# Mutating a minibinder against a DUF2750 protein

The target was a DUF2750 domain-containing protein from Chitinophaga.

Target sequence: MVNQNYKINQKEIDSLINSSPETRFEYAVKRIADWEKVWTIVDDAGNIGMLTDEAKNVIFPLWPFEEFAKLCCKDEFQRFKPLAIELSEFLENYLPDYEKKGYKFSVLPLPTGKGEIMEISMFKVALDSELDRIE

The starting minibinder had 67 residues, with a short strand followed by three helices.

Starting sequence: NSPDYVTPPLDPKQQRKALIQVAEAMAQEMSIDDAIALLEERKREFPEDADGRQEVIEILREIKANQ

The predicted pose of the binder on its target:
């Protein structure tokens, strides 16, 4: 059954909230591959809500579902909203540009714990592997 | 200069797709007229981002015209 608006239930959310960054990364890759959609956050002028670390790396946050992204739209990010990006568009237009710029990814960050921070190339390998597996 | 965000724009097509989602979300949260008024105020407060907010205003006008 094809459904573009899958709604994750609260039990699944609660399970992931207490998970390690590695577990959330593995979960996120599988769900992104299954639903072919990546979520991030954007303000009302079209600016992506990027993070920076102490070394001044630019870090793009991503989630497998809107509900997770929405949990992070508070405090300094309260004016941000979840943004859906189709996976094909993400892979063709976002990822190559971000990789060239040297950005990193934060996968499934939550208010309770930071996401797995990684090189874009490592995320791409994991996602490609999952896409091949489910063919 | 920006303290928290590095937000380079994507190409115009990707930017447009993102701003459509912003407009749709605002229309679910408040009246379209209230959303436009808020965006006009923010354009004045943050003139460096005015183009993006102006585009959201135009999208909201299109949504309203089609209701």
């Amino acid at each position: 059954m094809v459904n573009q608006n899958y709604k994750i239930n609260q039990k699944e959310i609660d399970s992931l909230i207490n998970s390690s960054p590695e577990t959330r990364f593995e979960y996120a890759v599988k769900r992104i591959a299954d639903w072919e959609k990546v979520w991030t956050i954007v303000d009302d002028a079209g600016n992506i809500g990027m993070l920076t670390d102490e070394a001044k790396n630019v870090i793009f946050p991503l989630w497998p579902f809107e509900e997770f992204a929405k949990l992070c739209c508070k405090d300094e990010f309260q004016r941000f909203k979840p943004l859906a990006i189709e996976l094909s568009e993400f892979l063709e237009n976002y990822l190559p540009d971000y990789e060239k710029k040297g950005y990193k990814f934060s996968v499934l960050p939550l208010p309770t714990g930071k996401g797995e921070i990684m090189e874009i190339s490592m995320f791409k390998v994991a996602l490609d592997s999952e896409l091949d597996r489910i063919e | 200069n920006s303290p928290d965000y590095v937000t380079p724009p994507l190409d115009p097509k990707q930017q447009r797709k993102a701003l459509i989602q912003v407009a749709e979300a605002m229309a679910q949260e408040m009246s379209i007229d209230d959303a436009i008024a808020l965006l006009e105020e923010r354009k004045r407060e943050f003139p460096e981002d005015a183009d993006g907010r102006q585009e959201v205003i135009e999208i909201l006008r299109e949504i309203k015209a089609n209701q």

The site on the target included an acidic loop around D44, a strand running through I48, M50 and T52, a second stretch from F80 to A84, and helical residues such as E89 and Y94. The structures and binding effects described here, however plausible, were computed and not measured.

Each design was made from, and compared with, the best one so far, called the parent sequence. All mutations were in the binder.

## 1. Y5V, V6W, Q21Y

Against the parent sequence, Y5V, V6W and Q21Y were predicted to leave a far poorer binder. Y5 had rested on target F80, V6 had grazed target M50, and Q21 had hydrogen-bonded to the backbone of target A84. The variant could not be placed reliably, so no new contacts explained the loss.

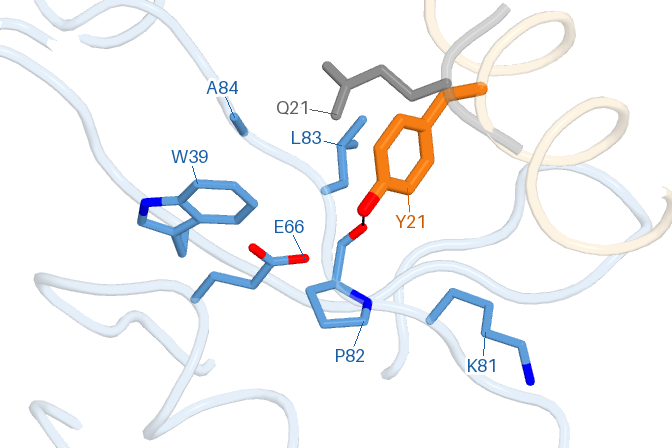
Q21Y near target K81, L83 and A84, with the old side chain gray, the new one orange and target residues blue. Here and below, any dashes link polar atoms that lie close in one sampled model; the text counts only contacts that most of the models share.

## 2. K17L, D49S, R53E

The K17L, D49S, R53E variant was modelled as a far worse binder than the parent sequence. L17 lost a salt bridge to target E89, S49 lost a hydrogen bond to target N47, and E53 paired with target R79 instead of D44. The lost polar contacts may together have outweighed that new pairing.

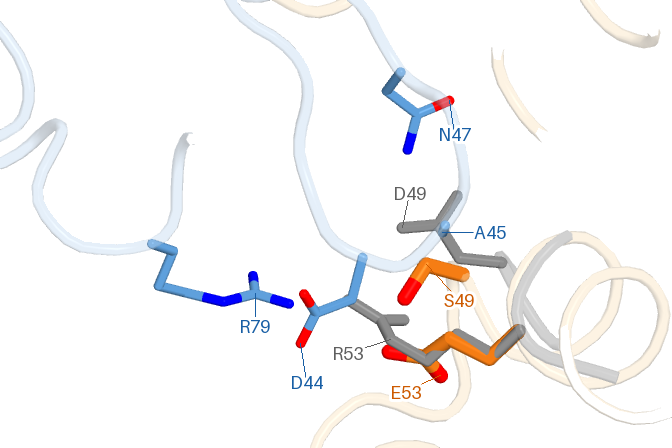
R53E and D49S beside target D44, A45, N47 and R79.

## 3. Q21F

With Q21F, the binder was expected to bind far less avidly than the parent sequence. Glutamine had lain against target L83 and A84, hydrogen-bonding to the A84 backbone. Phenylalanine touched target P82 and L83, but its ring could not form that bond. This spot apparently suited a slender, polar side chain.

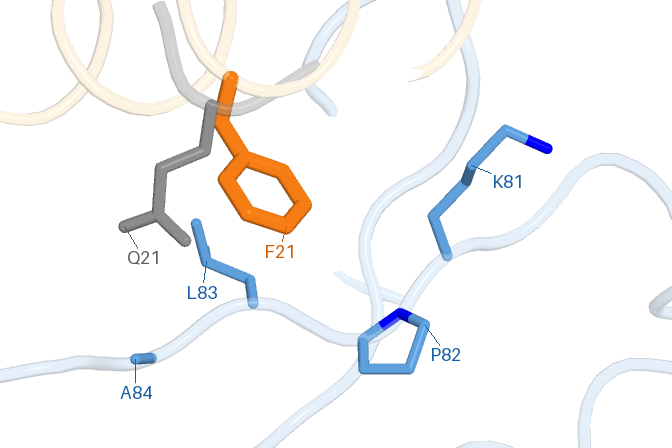
Q21F beside target K81 through A84.

## 4. L19V

Relative to the parent sequence, L19V was predicted to favor complex formation, and it was carried forward. Both side chains, in the first helix, only brushed target A45 and G46, so local contacts did not explain the gain. Elsewhere, binder V6 gained a backbone hydrogen bond with target M50 and binder Y5 a hydrogen bond to target R79, while some other contacts lapsed. The smaller residue may have let the binder's strand settle differently.

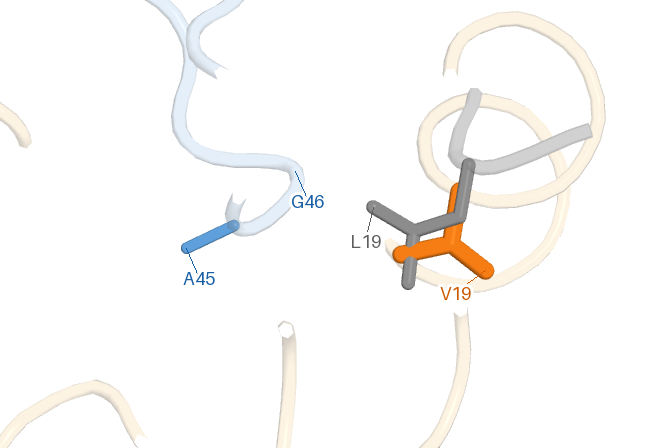
L19V near target A45 and G46.

## 5. P8D, Q15R, V56T

Together, P8D, Q15R and V56T strengthened predicted binding, and all three joined the parent sequence. Unlike proline, D8 had a backbone NH to donate, and it paired with the backbone of target I48. Its side chain added a salt bridge to target K101 and a hydrogen bond to target Y103.

R15 gave up glutamine's hydrogen bond to the backbone of target A45, while T56, in the third helix, gained one to the backbone of target D44. No single mutation could be credited.

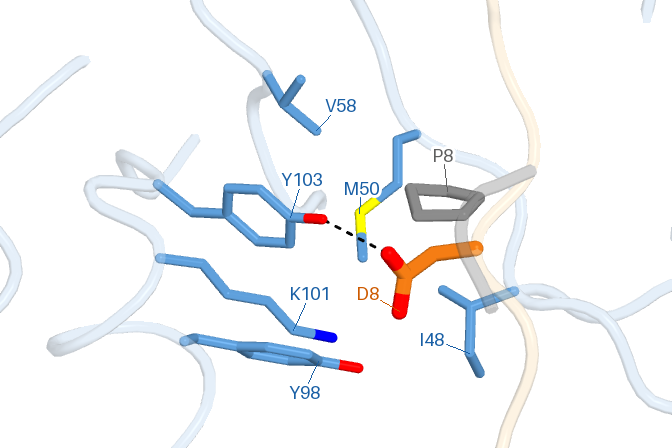
P8D among target I48, M50, K101 and Y103.

## 6. S2Q

When S2Q was introduced, the computed verdict was essentially no change, and the parent sequence stayed. Neither residue, in the binder's N-terminal loop, made lasting contact with the target.

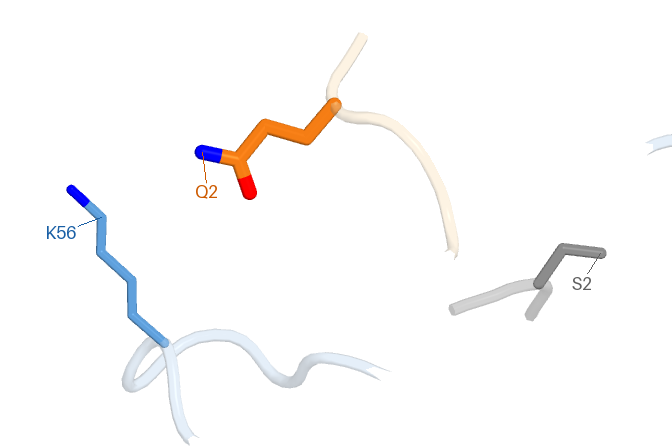
S2Q and target K56, with the old binder laid onto the new pose.

## 7. L39E, D49I, T56M

L39E, D49I and T56M were predicted to make a much poorer binder than the parent sequence. E39 put a negative charge beside target D44, where leucine had packed. I49 lost aspartate's contacts with target A45 and N47, and M56 touched target D44 without threonine's hydrogen bond. Repulsion and lost hydrogen bonds were both plausible causes.

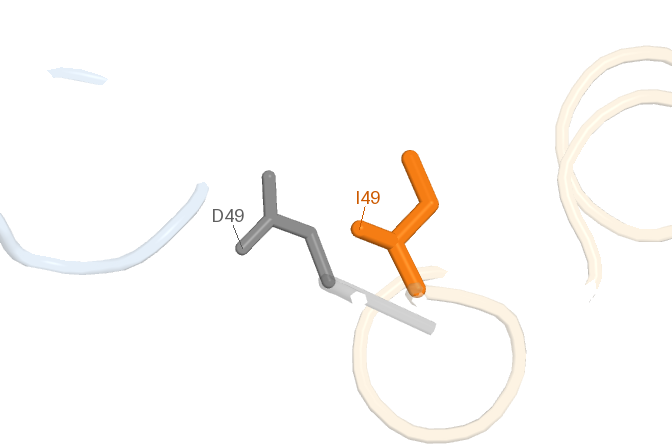
D49I, with the old binder laid onto the new pose and no target residue close enough to draw.

## 8. V6Y, Q21L, E29W

The V6Y, Q21L, E29W variant was computed to bind far worse than the parent sequence. Y6 kept the backbone pairing with target M50 but lost valine's packing against target T52 and V58. W29 leaned on target K81 without glutamate's salt bridge. L21 lost the hydrogen bond to target A84, which design 3 suggested was costly.

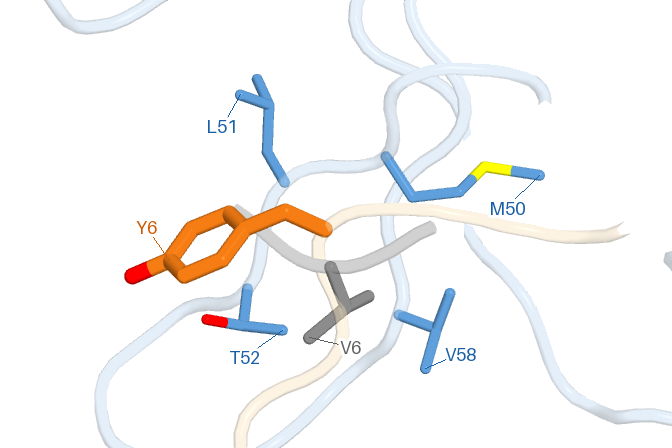
V6Y beside target M50, T52 and V58.

## 9. D4N, E29D, L39K

The binder carrying D4N, E29D and L39K was expected to bind much less avidly than the parent sequence. N4 retained backbone pairing with target T52, but the shorter D29 no longer reached target K81. K39 formed a salt bridge with target D44 while binder R42 lost its own, so the added charge appeared merely to exchange partners.

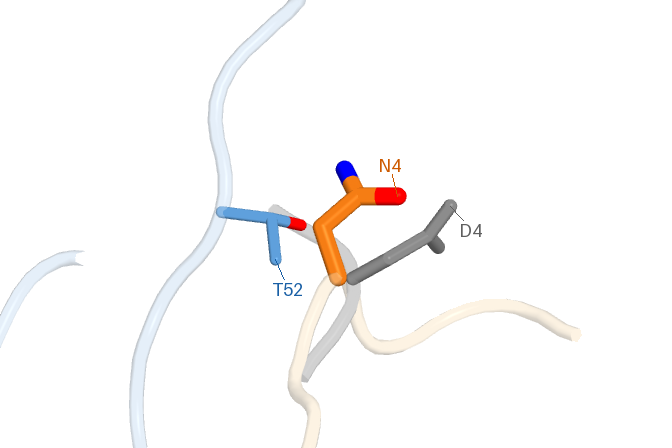
D4N beside target T52.

## 10. L10E, E24D, E29N

In the predictions, L10E, E24D and E29N strongly disfavored complex formation relative to the parent sequence. L10 had nestled against target I48 and Y94, E24 had lacked a steady partner, and E29 had paired with target K81. Placing a charge on a hydrophobic patch may have hurt, but no dependable structure emerged to check this.

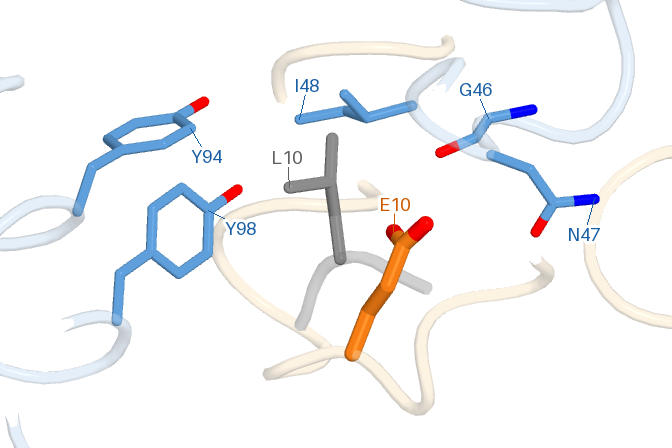
L10E near target I48, Y94 and Y98.

## 11. D8L, R15E, R53M

D8L, R15E and R53M weakened predicted binding. L8 kept the backbone pairing but lost the polar bonds to target K101 and Y103, and M53 kept its packing but lost the salt bridge to target D44. E15 settled against target G46, bringing a possibly unwelcome negative charge toward the acidic loop.

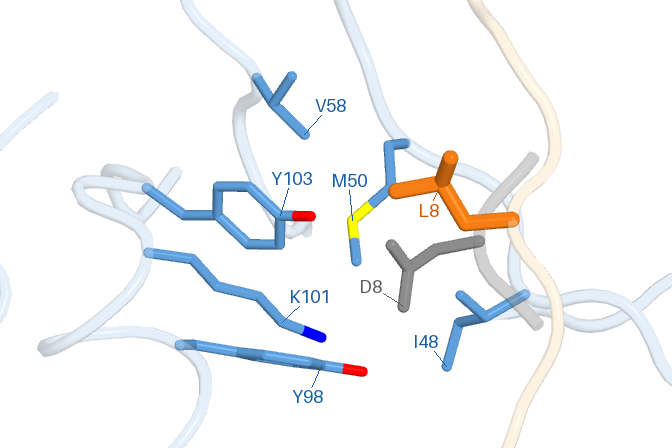
D8L among target I48, M50, K101 and Y103.

## 12. D8V

With D8V alone, the predicted verdict was little change, so D8 stayed. Valine preserved the backbone bond to target I48 and the packing against target M50, while losing contact with target K101 and Y103. Those last two contacts therefore seemed dispensable.

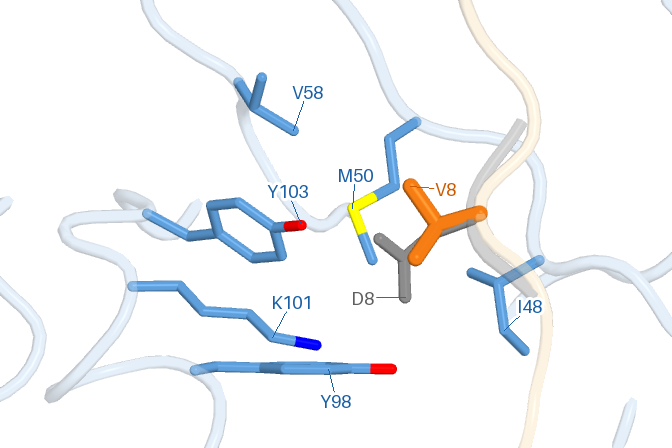
D8V among target I48, M50, K101 and Y103.

## 13. D8E

Against the parent sequence, D8E was predicted to leave binding about unchanged, and it was not kept. The longer acid reproduced aspartate's contacts and approached the like-charged target D97 at no evident cost.

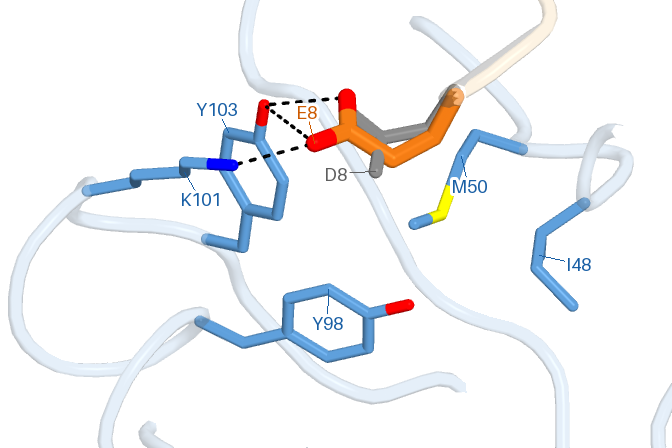
D8E beside target M50, K101 and Y103.

## 14. Y5V

The Y5V variant was modelled as about as good a binder as the parent sequence, which was retained. Valine, like tyrosine, lay against target E76, F77 and F80, so the ring appeared unnecessary. This cast suspicion on the other mutations of design 1, although the parent sequence had since changed.

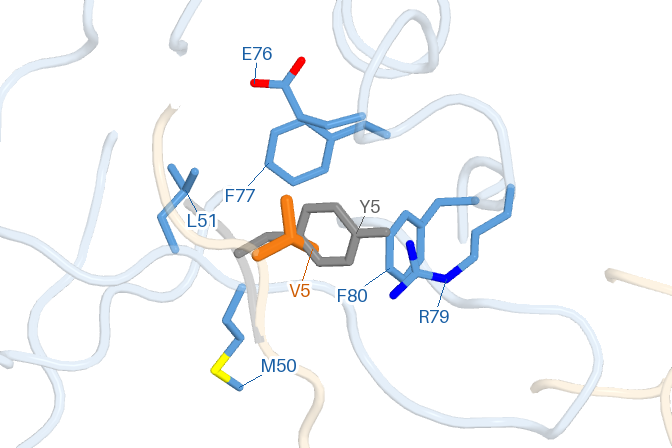
Y5V beside target E76, F77 and F80.

## 15. Y5R, D8P, R42L

With Y5R, D8P and R42L, the binder was expected to bind less avidly than the parent sequence. R5 still touched target F77 and F80 and hydrogen-bonded to the backbone of target E76. Proline removed the backbone bond to target I48, and L42 traded a salt bridge with target D44 for packing against target R79. Either loss could have contributed.

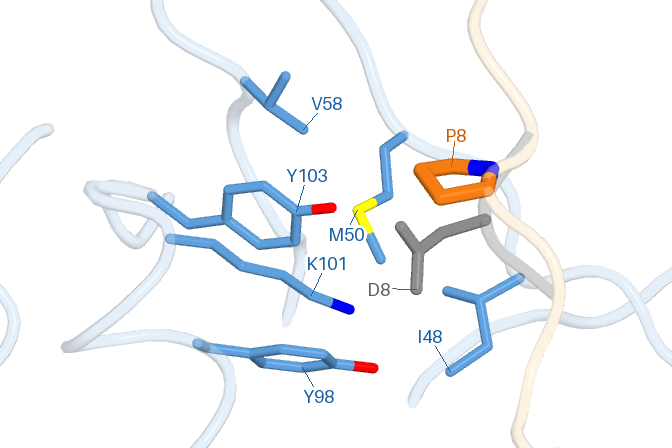
D8P near target I48, M50 and Y103.

## 16. E24Y

Relative to the parent sequence, E24Y left predicted complex formation roughly unaffected and was not adopted. Neither side chain at this first-helix position engaged the target steadily.

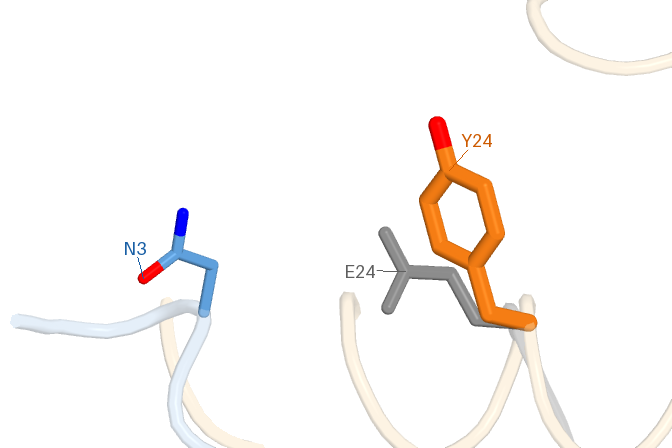
E24Y with target N3.

## 17. R53Y

R53Y left computed binding about the same, and the parent sequence stood. Tyrosine kept arginine's packing against target D44 and A45 without its salt bridge, and the bridge from binder E29 to target K81 also disappeared. Neither charge pair seemed essential in this setting.

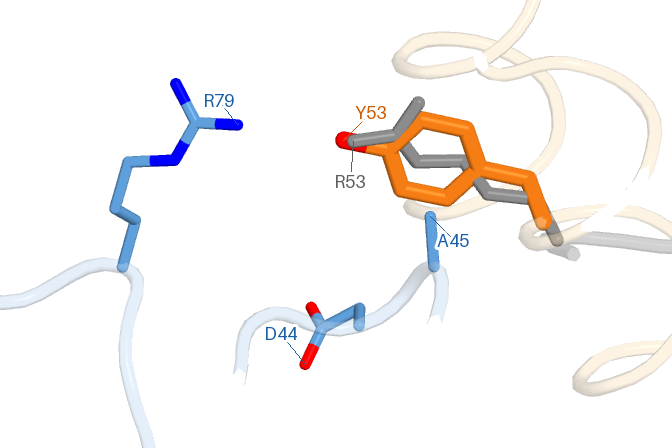
R53Y beside target D44, A45 and R79.

## What the predictions favored

The best sequence was design 5, which carried P8D, Q15R, L19V and V56T and was predicted to bind far better than the start, with a confidently modelled interface.

Final sequence: NSPDYVTDPLDPKQRRKAVIQVAEAMAQEMSIDDAIALLEERKREFPEDADGRQETIEILREIKANQ

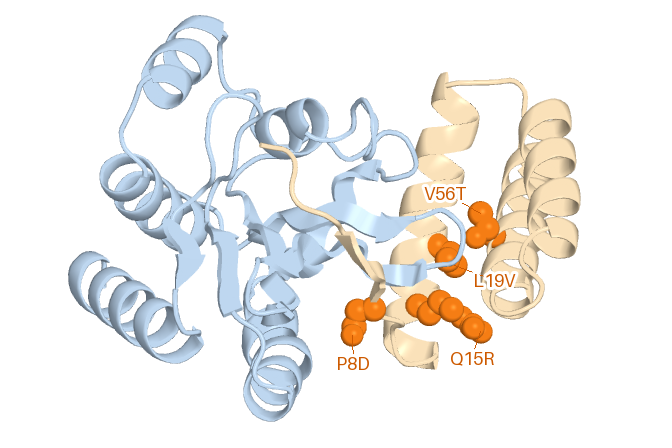
The final complex, with the target pale blue, the binder pale orange and side chains that differ from the start as orange spheres.

The predictions favored a binder strand whose backbone paired at positions 4, 6 and 8 with target T52, M50 and I48. Position 8 accepted aspartate, glutamate or valine, suggesting that its backbone NH mattered more than its charge, and position 5 accepted tyrosine or valine. In the first helix, valine was preferred to leucine at 19, and Q21, bonded to the backbone of target A84, was the clearest side-chain preference.

Around the target's D44 loop, the favored arrangement combined packing from binder L39 and a large residue at 53 with polar bonds from binder R42, D49 and T56. Nearby, hydrophobic binder L10 covered target I48 and Y94. Except at 53, these positions were varied only in combinations, so their roles were less certain.

The main thing to avoid was an aromatic or hydrophobic replacement for binder Q21. More tentatively, the predictions argued against proline at 8, a charge at 10, and new acidic side chains facing the target's D44 loop.